# Substitutions in an antibody Fv against a dynein light chain

The target was the dynein light chain of Trichoderma asperellum.

Target sequence: MADRPADAVNVREKLEAQIKSADMTEDMQQECIEVAQEAMSKFTIEKDIAQHIKRTMDERKGPTWHCIVGRNFGSFVTHETKHFIYFYLGHCAILLFKTQ

Starting Fv, numbered sequentially along each chain: VH: QVQLTESGPGLVAPSQSLSITCTVSGFSQTKLLDHWVRQPPGKGLEWLVVIQYDGNAAYNSALKSRLSISKDNSKSQVFLKMNSLQTDDTAMYYCARSLAMEYWGQGTTLTVSS VL: DIELTQSPATLSVTPGDSVSLSCRASQSVDDSLHWYQQKSHESPRLLIKYADELESGIPSRFSGSGSGTDFTLSINSVETEDFGMYFCQQSYTAPSTFGGGTKLEIK

Modelled complex:
């Protein structure tokens, strides 16, 4: 049962998201993941990744979005209903949510 | 060449409604916010409303009951409606694009007078 | 709503002077504070976004600083074309708000 070669599993599979928790529509989850994938393709510093994600979401969906990027952190936040996602992308944990 | 162009009625009687259109062209990125901002003669800027690409909107708290915004993405047009006009609604009305308002139209004057 | 207070209301200067304009927010807006210039009979023009990021095409004599509640627009060596109104605006939360403006005028 040979499967696809590694190159058929491109950059997208290396950055495939593992959703850990979400209160968000599936369409918006996918948009958040795509924005994060773009940010990680452009930036390597966690602060810059988080800034790009937050600013992109503010520009598309309006303020106020918040984003945390790191490897290992606890969190406890209040968020607008249907506007919360926590996911891994590679080795980065990404917390993304909207207030107000 | 990016452009925003407002068009509106110019002169309207009190108690009537304003309808103005912003036509947007020349943008490669289309998932941007569109704002309406007004400026009464000799006064500062007052933010009115913003609309997202998907049609969600947020309104100035004091004017919310009189404002509505919509858009037609296929025509790159944004529409502002304001009901129950009064003389103090006389102002220049601008549309602007992006969260930080990087792009502004030239504005359209609304005069509310008997 | 977040109130933005600009000071001074009017600033009279001679070309070549360096000036600072203040914007103070009623609560933190992080770095989501933007500066606009408006000359007579013109639309506003974005100068600085996100507190300190100079917009493309804006002369380097303009700079911004601050975060949270206290923000400053600085003009190093004012030129005659710089006279006009200056507004700050927050995009941190809806509804967005503008400051009342600072008029920069020739002395």
């Amino acid at each position: 049962m040979a499967d696809r070669p590694a190159d058929a599993v491109n950059v997208r599979e290396k950055l495939e998201a593992q959703i850990k928790s979400a209160d968000m529509t599936e369409d918006m989850q996918q948009e958040c993941i795509e924005v994060a994938q773009e940010a990680m393709s452009k930036f390597t510093i966690e602060k810059d990744i988080a800034q790009h994600i937050k600013r992109t979401m503010d520009e598309r969906k309006g303020p106020t979005w918040h984003c945390i990027v790191g490897r290992n952190f606890g969190s406890f936040v209040t968020h607008e209903t249907k506007h919360f996602i926590y996911f891994y992308l590679g080795h980065c944990a990404i917390l993304l949510f909207k207030t107000q | 060449q990016v452009q925003l162009t407002e068009s509106g009625p110019g002169l309207v009687a009190p108690s009537q409604s304003l309808s103005i259109t912003c036509t947007v062209s020349g943008f490669s990125q289309t998932k941007l916010l569109d704002h309406w901002v007004r400026q009464p003669p000799g006064k500062g800027l007052e933010w009115l409303v913003v609309i997202q690409y998907d049609g969600n909107a947020a309104y100035n708290s004091a004017l919310k009951s009189r404002l509505s915004i919509s858009k037609d993405n296929s025509k790159s047009q944004v529409f502002l409606k304001m009901n129950s006009l009064q003389t103090d609604d006389t102002a220049m009305y601008y549309c602007a694009r992006s969260l930080a308002m990087e792009y502004w139209g030239q504005g359209t004057t609304l005069t509310v007078s008997s | 709503d977040i109130e933005l207070t600009q000071s001074p209301a009017t600033l009279s200067v001679t070309p070549g002077d360096s000036v600072s304009l203040s914007c103070r927010a009623s609560q933190s807006v992080d770095d989501s504070l933007h500066w606009y210039q408006q000359k007579s009979h013109e639309s506003p023009r974005l100068l600085i976004k996100y507190a300190d990021e100079l917009e493309s095409g804006i002369p380097s004599r303009f700079s911004g600083s601050g975060s949270g509640t206290d923000f400053t627009l600085s003009i190093n060596s004012v030129e005659t074309e710089d006279f006009g109104m200056y507004f700050c605006q927050q995009s941190y939360t809806a509804p967005s708000t503008f400051g009342g403006g600072t008029k920069l005028e020739i002395k």

All structures and binding effects described here were computed, and none was measured.

Trial 1, VH D54E + VL S91E, was predicted to leave binding about the same. VH Asp54 had only grazed target Lys61. The longer glutamate formed a salt bridge with it but also sat near the negative charge of target Glu31, so attraction and repulsion may have cancelled. VL position 91 just brushed target Pro63 either way. The starting design remained the running best.

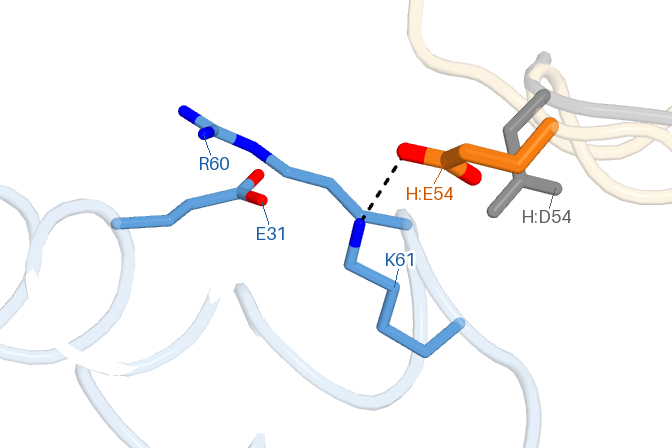
VH D54E near target Glu31, Arg60 and Lys61, with the old side chain in gray, the new one in orange and target residues in blue. These views use one predicted model apiece and draw its polar contacts as dashes; a bond that most other predictions lack is treated as absent in the text.

In trial 2, VH L99N + VL S32A was predicted to impair binding. VH Leu99, in CDR-H3, had rested against target Asp58, Glu59 and Pro63, while VL Ser32 had no lasting contact. The variant could not be placed reliably on the target and was dropped. Losing the leucine's packing seemed the likelier cause.

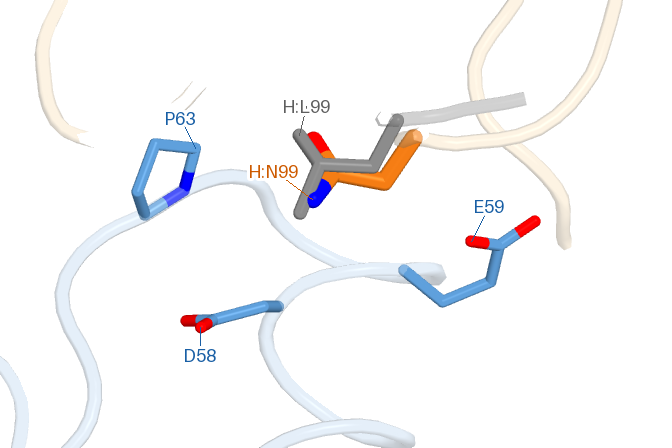
VH L99N beside target Asp58, Glu59 and Pro63.

VH L99T, alone in trial 3, was predicted to bind worse and was discarded. No dependable binding position emerged. Threonine is shorter and more polar than leucine, and probably could not cover the same patch.

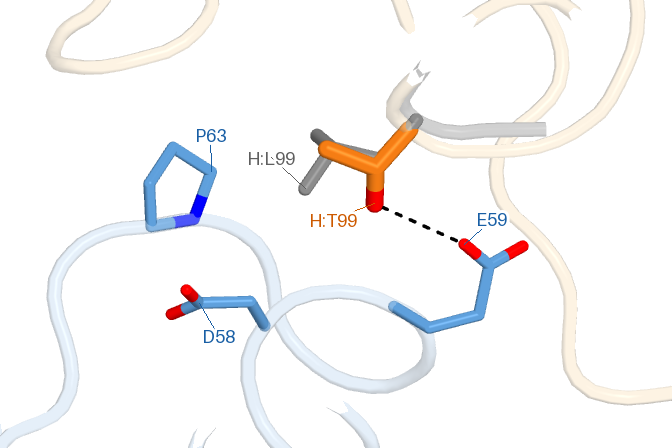
VH L99T beside target Asp58, Glu59 and Pro63.

Trial 4 combined VH L32F + VL S91T, with little predicted change in binding. Phenylalanine lost the faint contact between VH Leu32 and target Glu59, and threonine skimmed target Pro63 as serine had. Both positions appeared peripheral in this design, and neither substitution was kept.

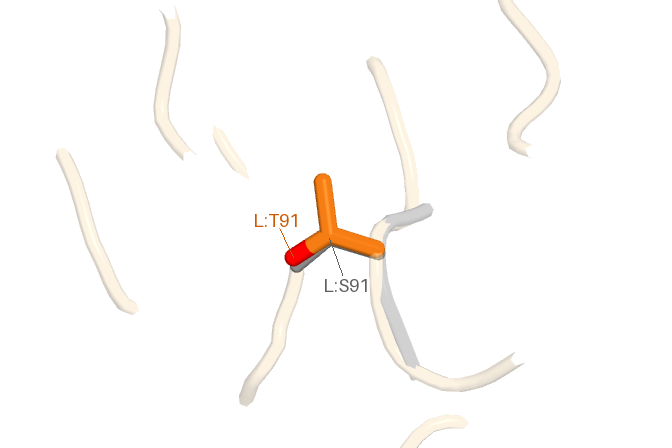
VL S91T, with no target residue close enough to be drawn.

Trial 5 introduced VH L33Y, which was predicted to impair binding. Leucine had fitted against target Glu59 and Gly62, whereas the tyrosine variant had no clear placement. Its ring may have been too bulky for that space, and the running best kept leucine.

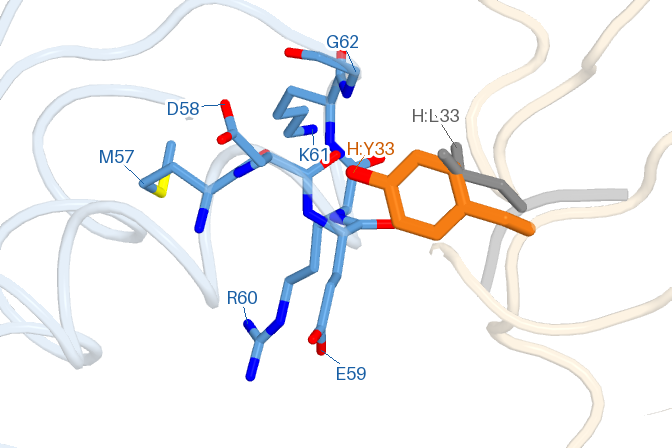
VH L33Y laid onto the earlier design's pose, beside target Met57 through Gly62.

The variant in trial 6, VH K31D + VH Q52D + VH L99N, was predicted to bind worse and was set aside. VH Lys31 had lain against the similarly charged target Arg60, so aspartate might have suited that spot. However, the variant also replaced VH Leu99 and VH Gln52, which had hydrogen-bonded to the backbone of target Lys61. The modelled complex was uncertain, and the separate effects could not be untangled.

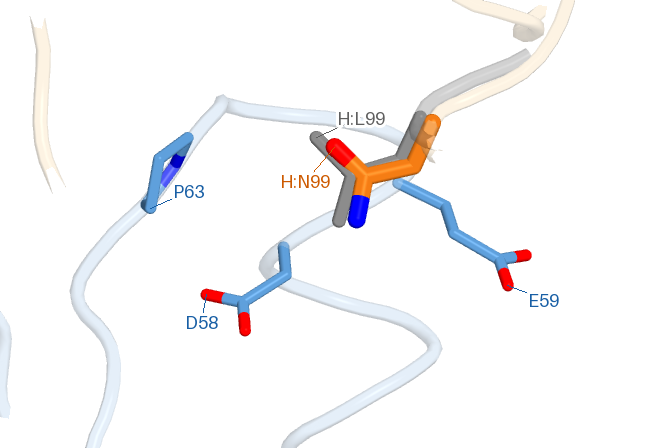
VH L99N laid onto the earlier design's pose, near target Asp58, Glu59 and Pro63.

For trial 7, VH L99K + VL D31E, the prediction was worse binding. In principle, lysine could complement the acidic target residues beside VH Leu99, and glutamate could preserve the salt bridge from VL Asp31 to target Arg55. Yet no convincing complex formed, suggesting that matching charges was not enough. Neither substitution was retained.

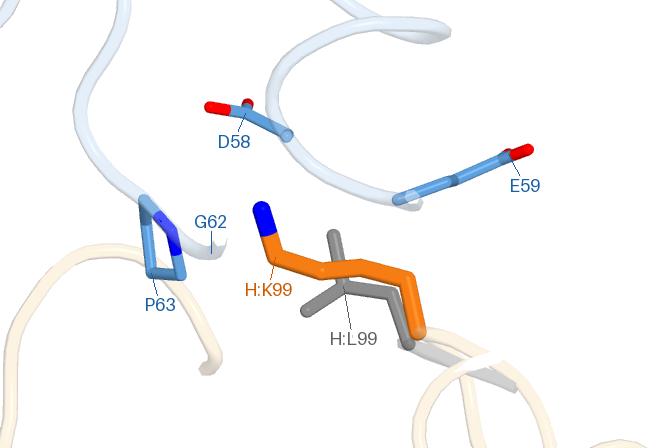
VH L99K laid onto the earlier design's pose, near target Asp58, Glu59, Gly62 and Pro63.

Trial 8, VH K31Y + VH L99N + VL A94G, was predicted to impair binding. It altered the side chain against target Arg60, removed the CDR-H3 leucine and trimmed an alanine that lightly touched target Pro63. The structure was too uncertain to show which mattered, and the starting design was still the running best.

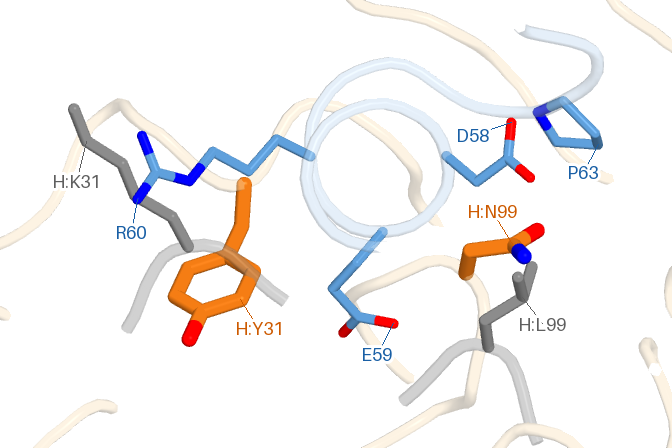
VH K31Y + VH L99N with target Asp58, Glu59, Arg60 and Pro63.

In trial 9, VH L33G + VH Q52S + VL Y92W was predicted to improve binding. VH Gly33 traded leucine's packing for a backbone hydrogen bond to target Glu59. VH Ser52 still leaned on target Lys61, but hydrogen-bonded to the backbone of Arg60 instead. Nearby, VH Tyr53 and Asp54 gained backbone-to-backbone hydrogen bonds with target Glu59 and Arg60, respectively. The smaller side chains plausibly let the VH loops settle closer.

There were apparent costs: VH Asp54 approached the like-charged target Glu31, and VL Trp92 lost the backbone hydrogen bond that tyrosine had made to target Thr64. No single substitution could take the credit, and all three entered the running best.

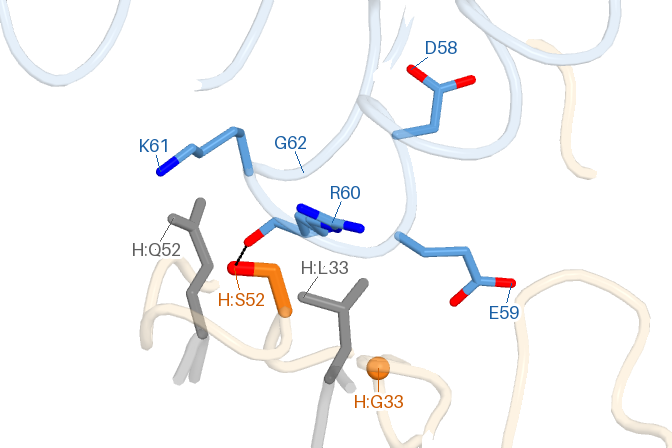
VH Q52S + VH L33G beside target Asp58 through Gly62.

Trial 10 made VH G33A, which was predicted to bind better. The backbone hydrogen bond to target Glu59 persisted, so the contacts did not explain the gain. Alanine's methyl group may have steadied the loop while taking up little room. This variant became the running best.

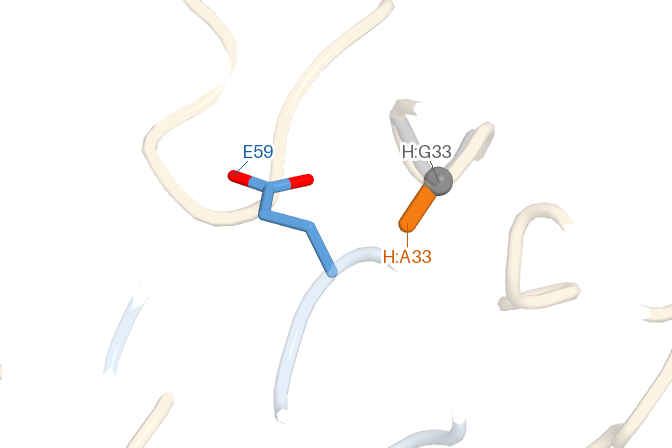
VH G33A beside target Glu59.

With VH L99N + VL A94S, trial 11 was predicted to bind far worse. In the running best, VH Leu99 lay against target Asp58 and Glu59 and hydrogen-bonded to Glu59 through its backbone, while VL Ala94 had no consistent contact. The variant lacked a trustworthy bound structure and was dropped.

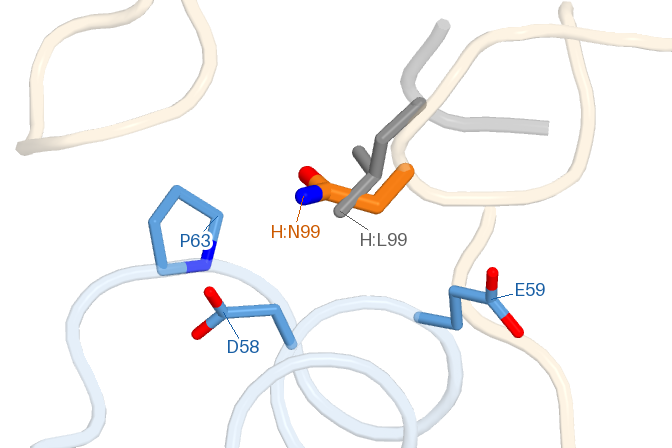
VH L99N near target Asp58, Glu59 and Pro63.

Trial 12 tested VH L99N by itself, and it was predicted to impair binding severely. Again the Fv found no settled position. This substitution was therefore enough to cause a large predicted loss in this background, and the leucine stayed.

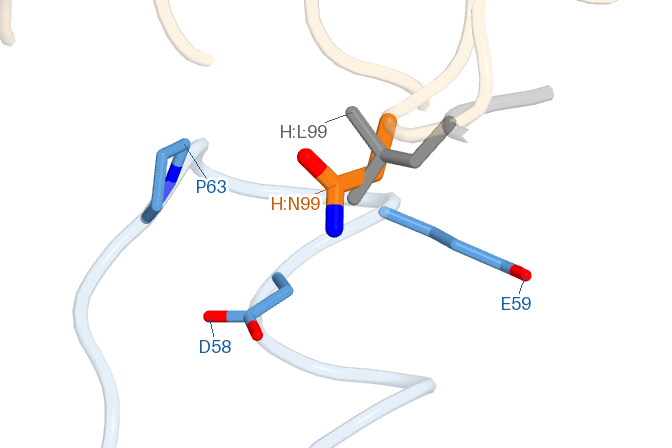
VH L99N with target Asp58, Glu59 and Pro63.

VL Y50N, in trial 13, was predicted to bind much worse. Tyrosine had lain against target Arg55. Asparagine still touched that residue and even added a hydrogen bond. An aromatic ring offers arginine a broad, electron-rich face, which a small amide apparently could not replace. The running best kept tyrosine.

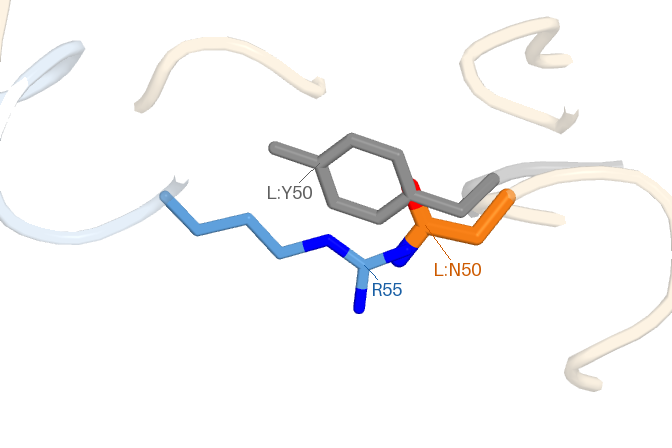
VL Y50N beside target Arg55.

In trial 14, VH S52R was predicted to impair binding greatly. Arginine spread across target Arg60, Lys61 and Gly62, but serine's hydrogen bond disappeared, as did the backbone bonds from VH Tyr53 and Asp54. The long side chain probably propped CDR-H2 away from the target, and it was not kept.

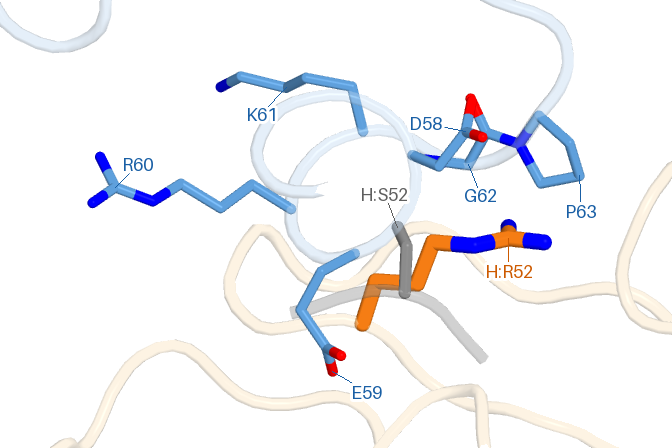
VH S52R beside target Asp58 through Pro63.

Trial 15 paired VH A33L + VL A94G and was predicted to bind worse. The restored leucine contacted target Glu59, Lys61 and Gly62, while VL Gly94 made only glancing contacts. VH Lys31 gained a salt bridge to target Glu31, and VH Tyr53 hydrogen-bonded to target Glu31 and Lys61. However, VH positions 33, 52 and 53 lost their hydrogen bonds to target Glu59 or Arg60, and VH Leu32 lost its packing. Bulk at VH position 33 may have displaced the loops, though the trial did not isolate it. The running best was unchanged.

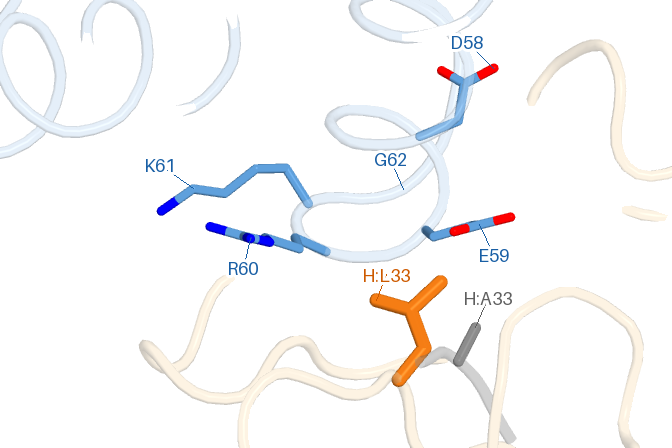
VH A33L beside target Asp58 through Gly62.

For VH L32F + VH D54V in trial 16, binding was predicted to be far worse. Phenylalanine rested on target Glu59 as leucine had. Valine kept the backbone bond to target Arg60 and removed the repulsion with Glu31, but gave up the salt bridge to Lys61 and the packing against Arg60. Those losses may have dominated, although the phenylalanine could also have contributed. A new hydrogen bond from VL Asp31 to target Gln51 did not compensate, and the pair was discarded.

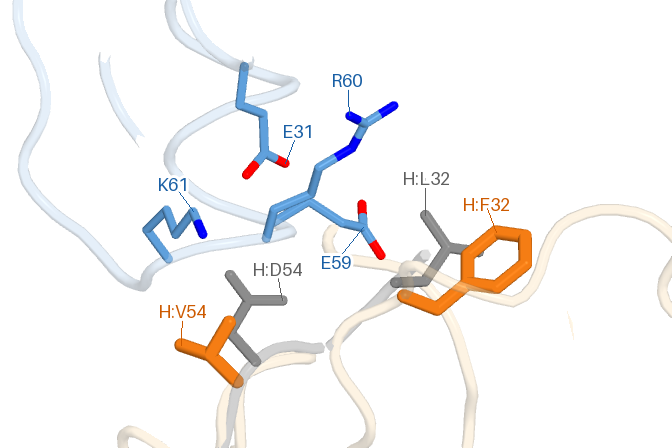
VH D54V + VH L32F with target Glu31, Glu59, Arg60 and Lys61.

Trial 17, VH L99N + VL P95I, was predicted to improve binding greatly and became the running best. VH Asn99 kept the packing and backbone hydrogen bond to target Glu59 and added a hydrogen bond to the backbone of target Asp58. VL position 95 had no stable target contact before or after. Because VH L99N alone had fared so poorly in the same background, the reversal depended on VL P95I, for reasons the contacts did not reveal. Replacing proline may have reshaped CDR-L3 or its fit against VH. VL P95I was never tried alone, so whether asparagine itself helped remained open.

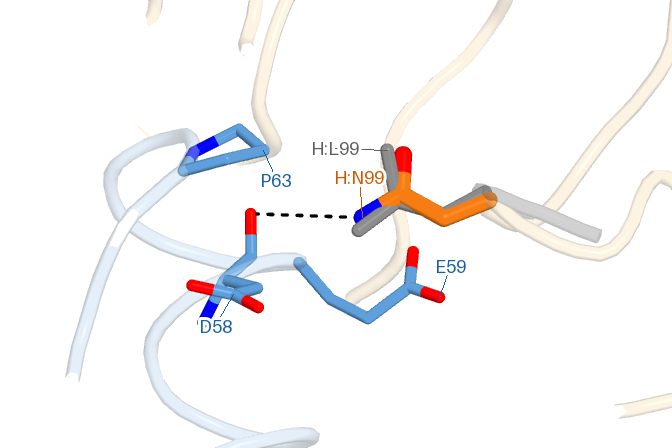
VH L99N alongside target Asp58, Glu59 and Pro63.

The best design overall came from trial 17. It carried VH L33A + VH Q52S + VH L99N + VL Y92W + VL P95I and was predicted to bind far better than the start, with a confidently modelled interface.

Final sequence: VH: QVQLTESGPGLVAPSQSLSITCTVSGFSQTKLADHWVRQPPGKGLEWLVVISYDGNAAYNSALKSRLSISKDNSKSQVFLKMNSLQTDDTAMYYCARSNAMEYWGQGTTLTVSS VL: DIELTQSPATLSVTPGDSVSLSCRASQSVDDSLHWYQQKSHESPRLLIKYADELESGIPSRFSGSGSGTDFTLSINSVETEDFGMYFCQQSWTAISTFGGGTKLEIK

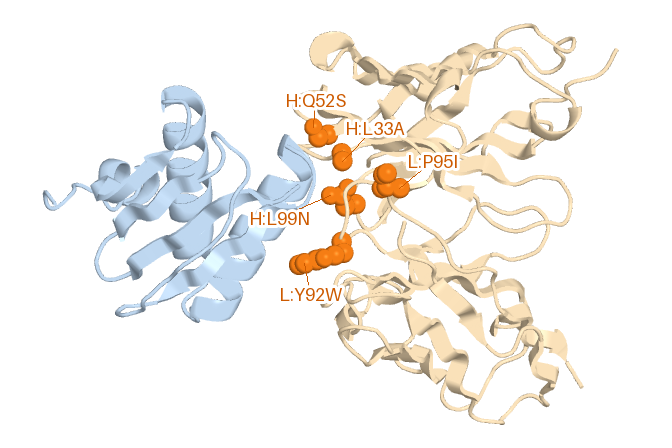
The whole final complex, with the target in pale blue, the binder in pale orange and side chains that differ from the start as orange spheres.

The predictions favored a binder that lay close along target Asp58 to Lys61, at the end of a helix, held largely by hydrogen bonds involving backbone atoms. Small residues at VH positions 33 and 52 suited this arrangement, with alanine and serine the best tried. VH Tyr53 and Asp54 supplied backbone pairing, and an acidic side chain at VH position 54 complemented target Lys61. Target Arg55 was best served by aromatic VL Tyr50, alongside salt bridges from VL Asp31 and Glu53. In the final complex, VL Trp92 rested on target Thr64 and His66, with the backbone bond to Thr64 restored.

The predictions argued against bulky residues at VH position 33, arginine at VH position 52, loss of the ring at VL position 50 and, less certainly, loss of the charge at VH position 54. At VH position 99 they favored leucine over every polar replacement tried while VL Pro95 remained, and accepted asparagine only together with VL Ile95.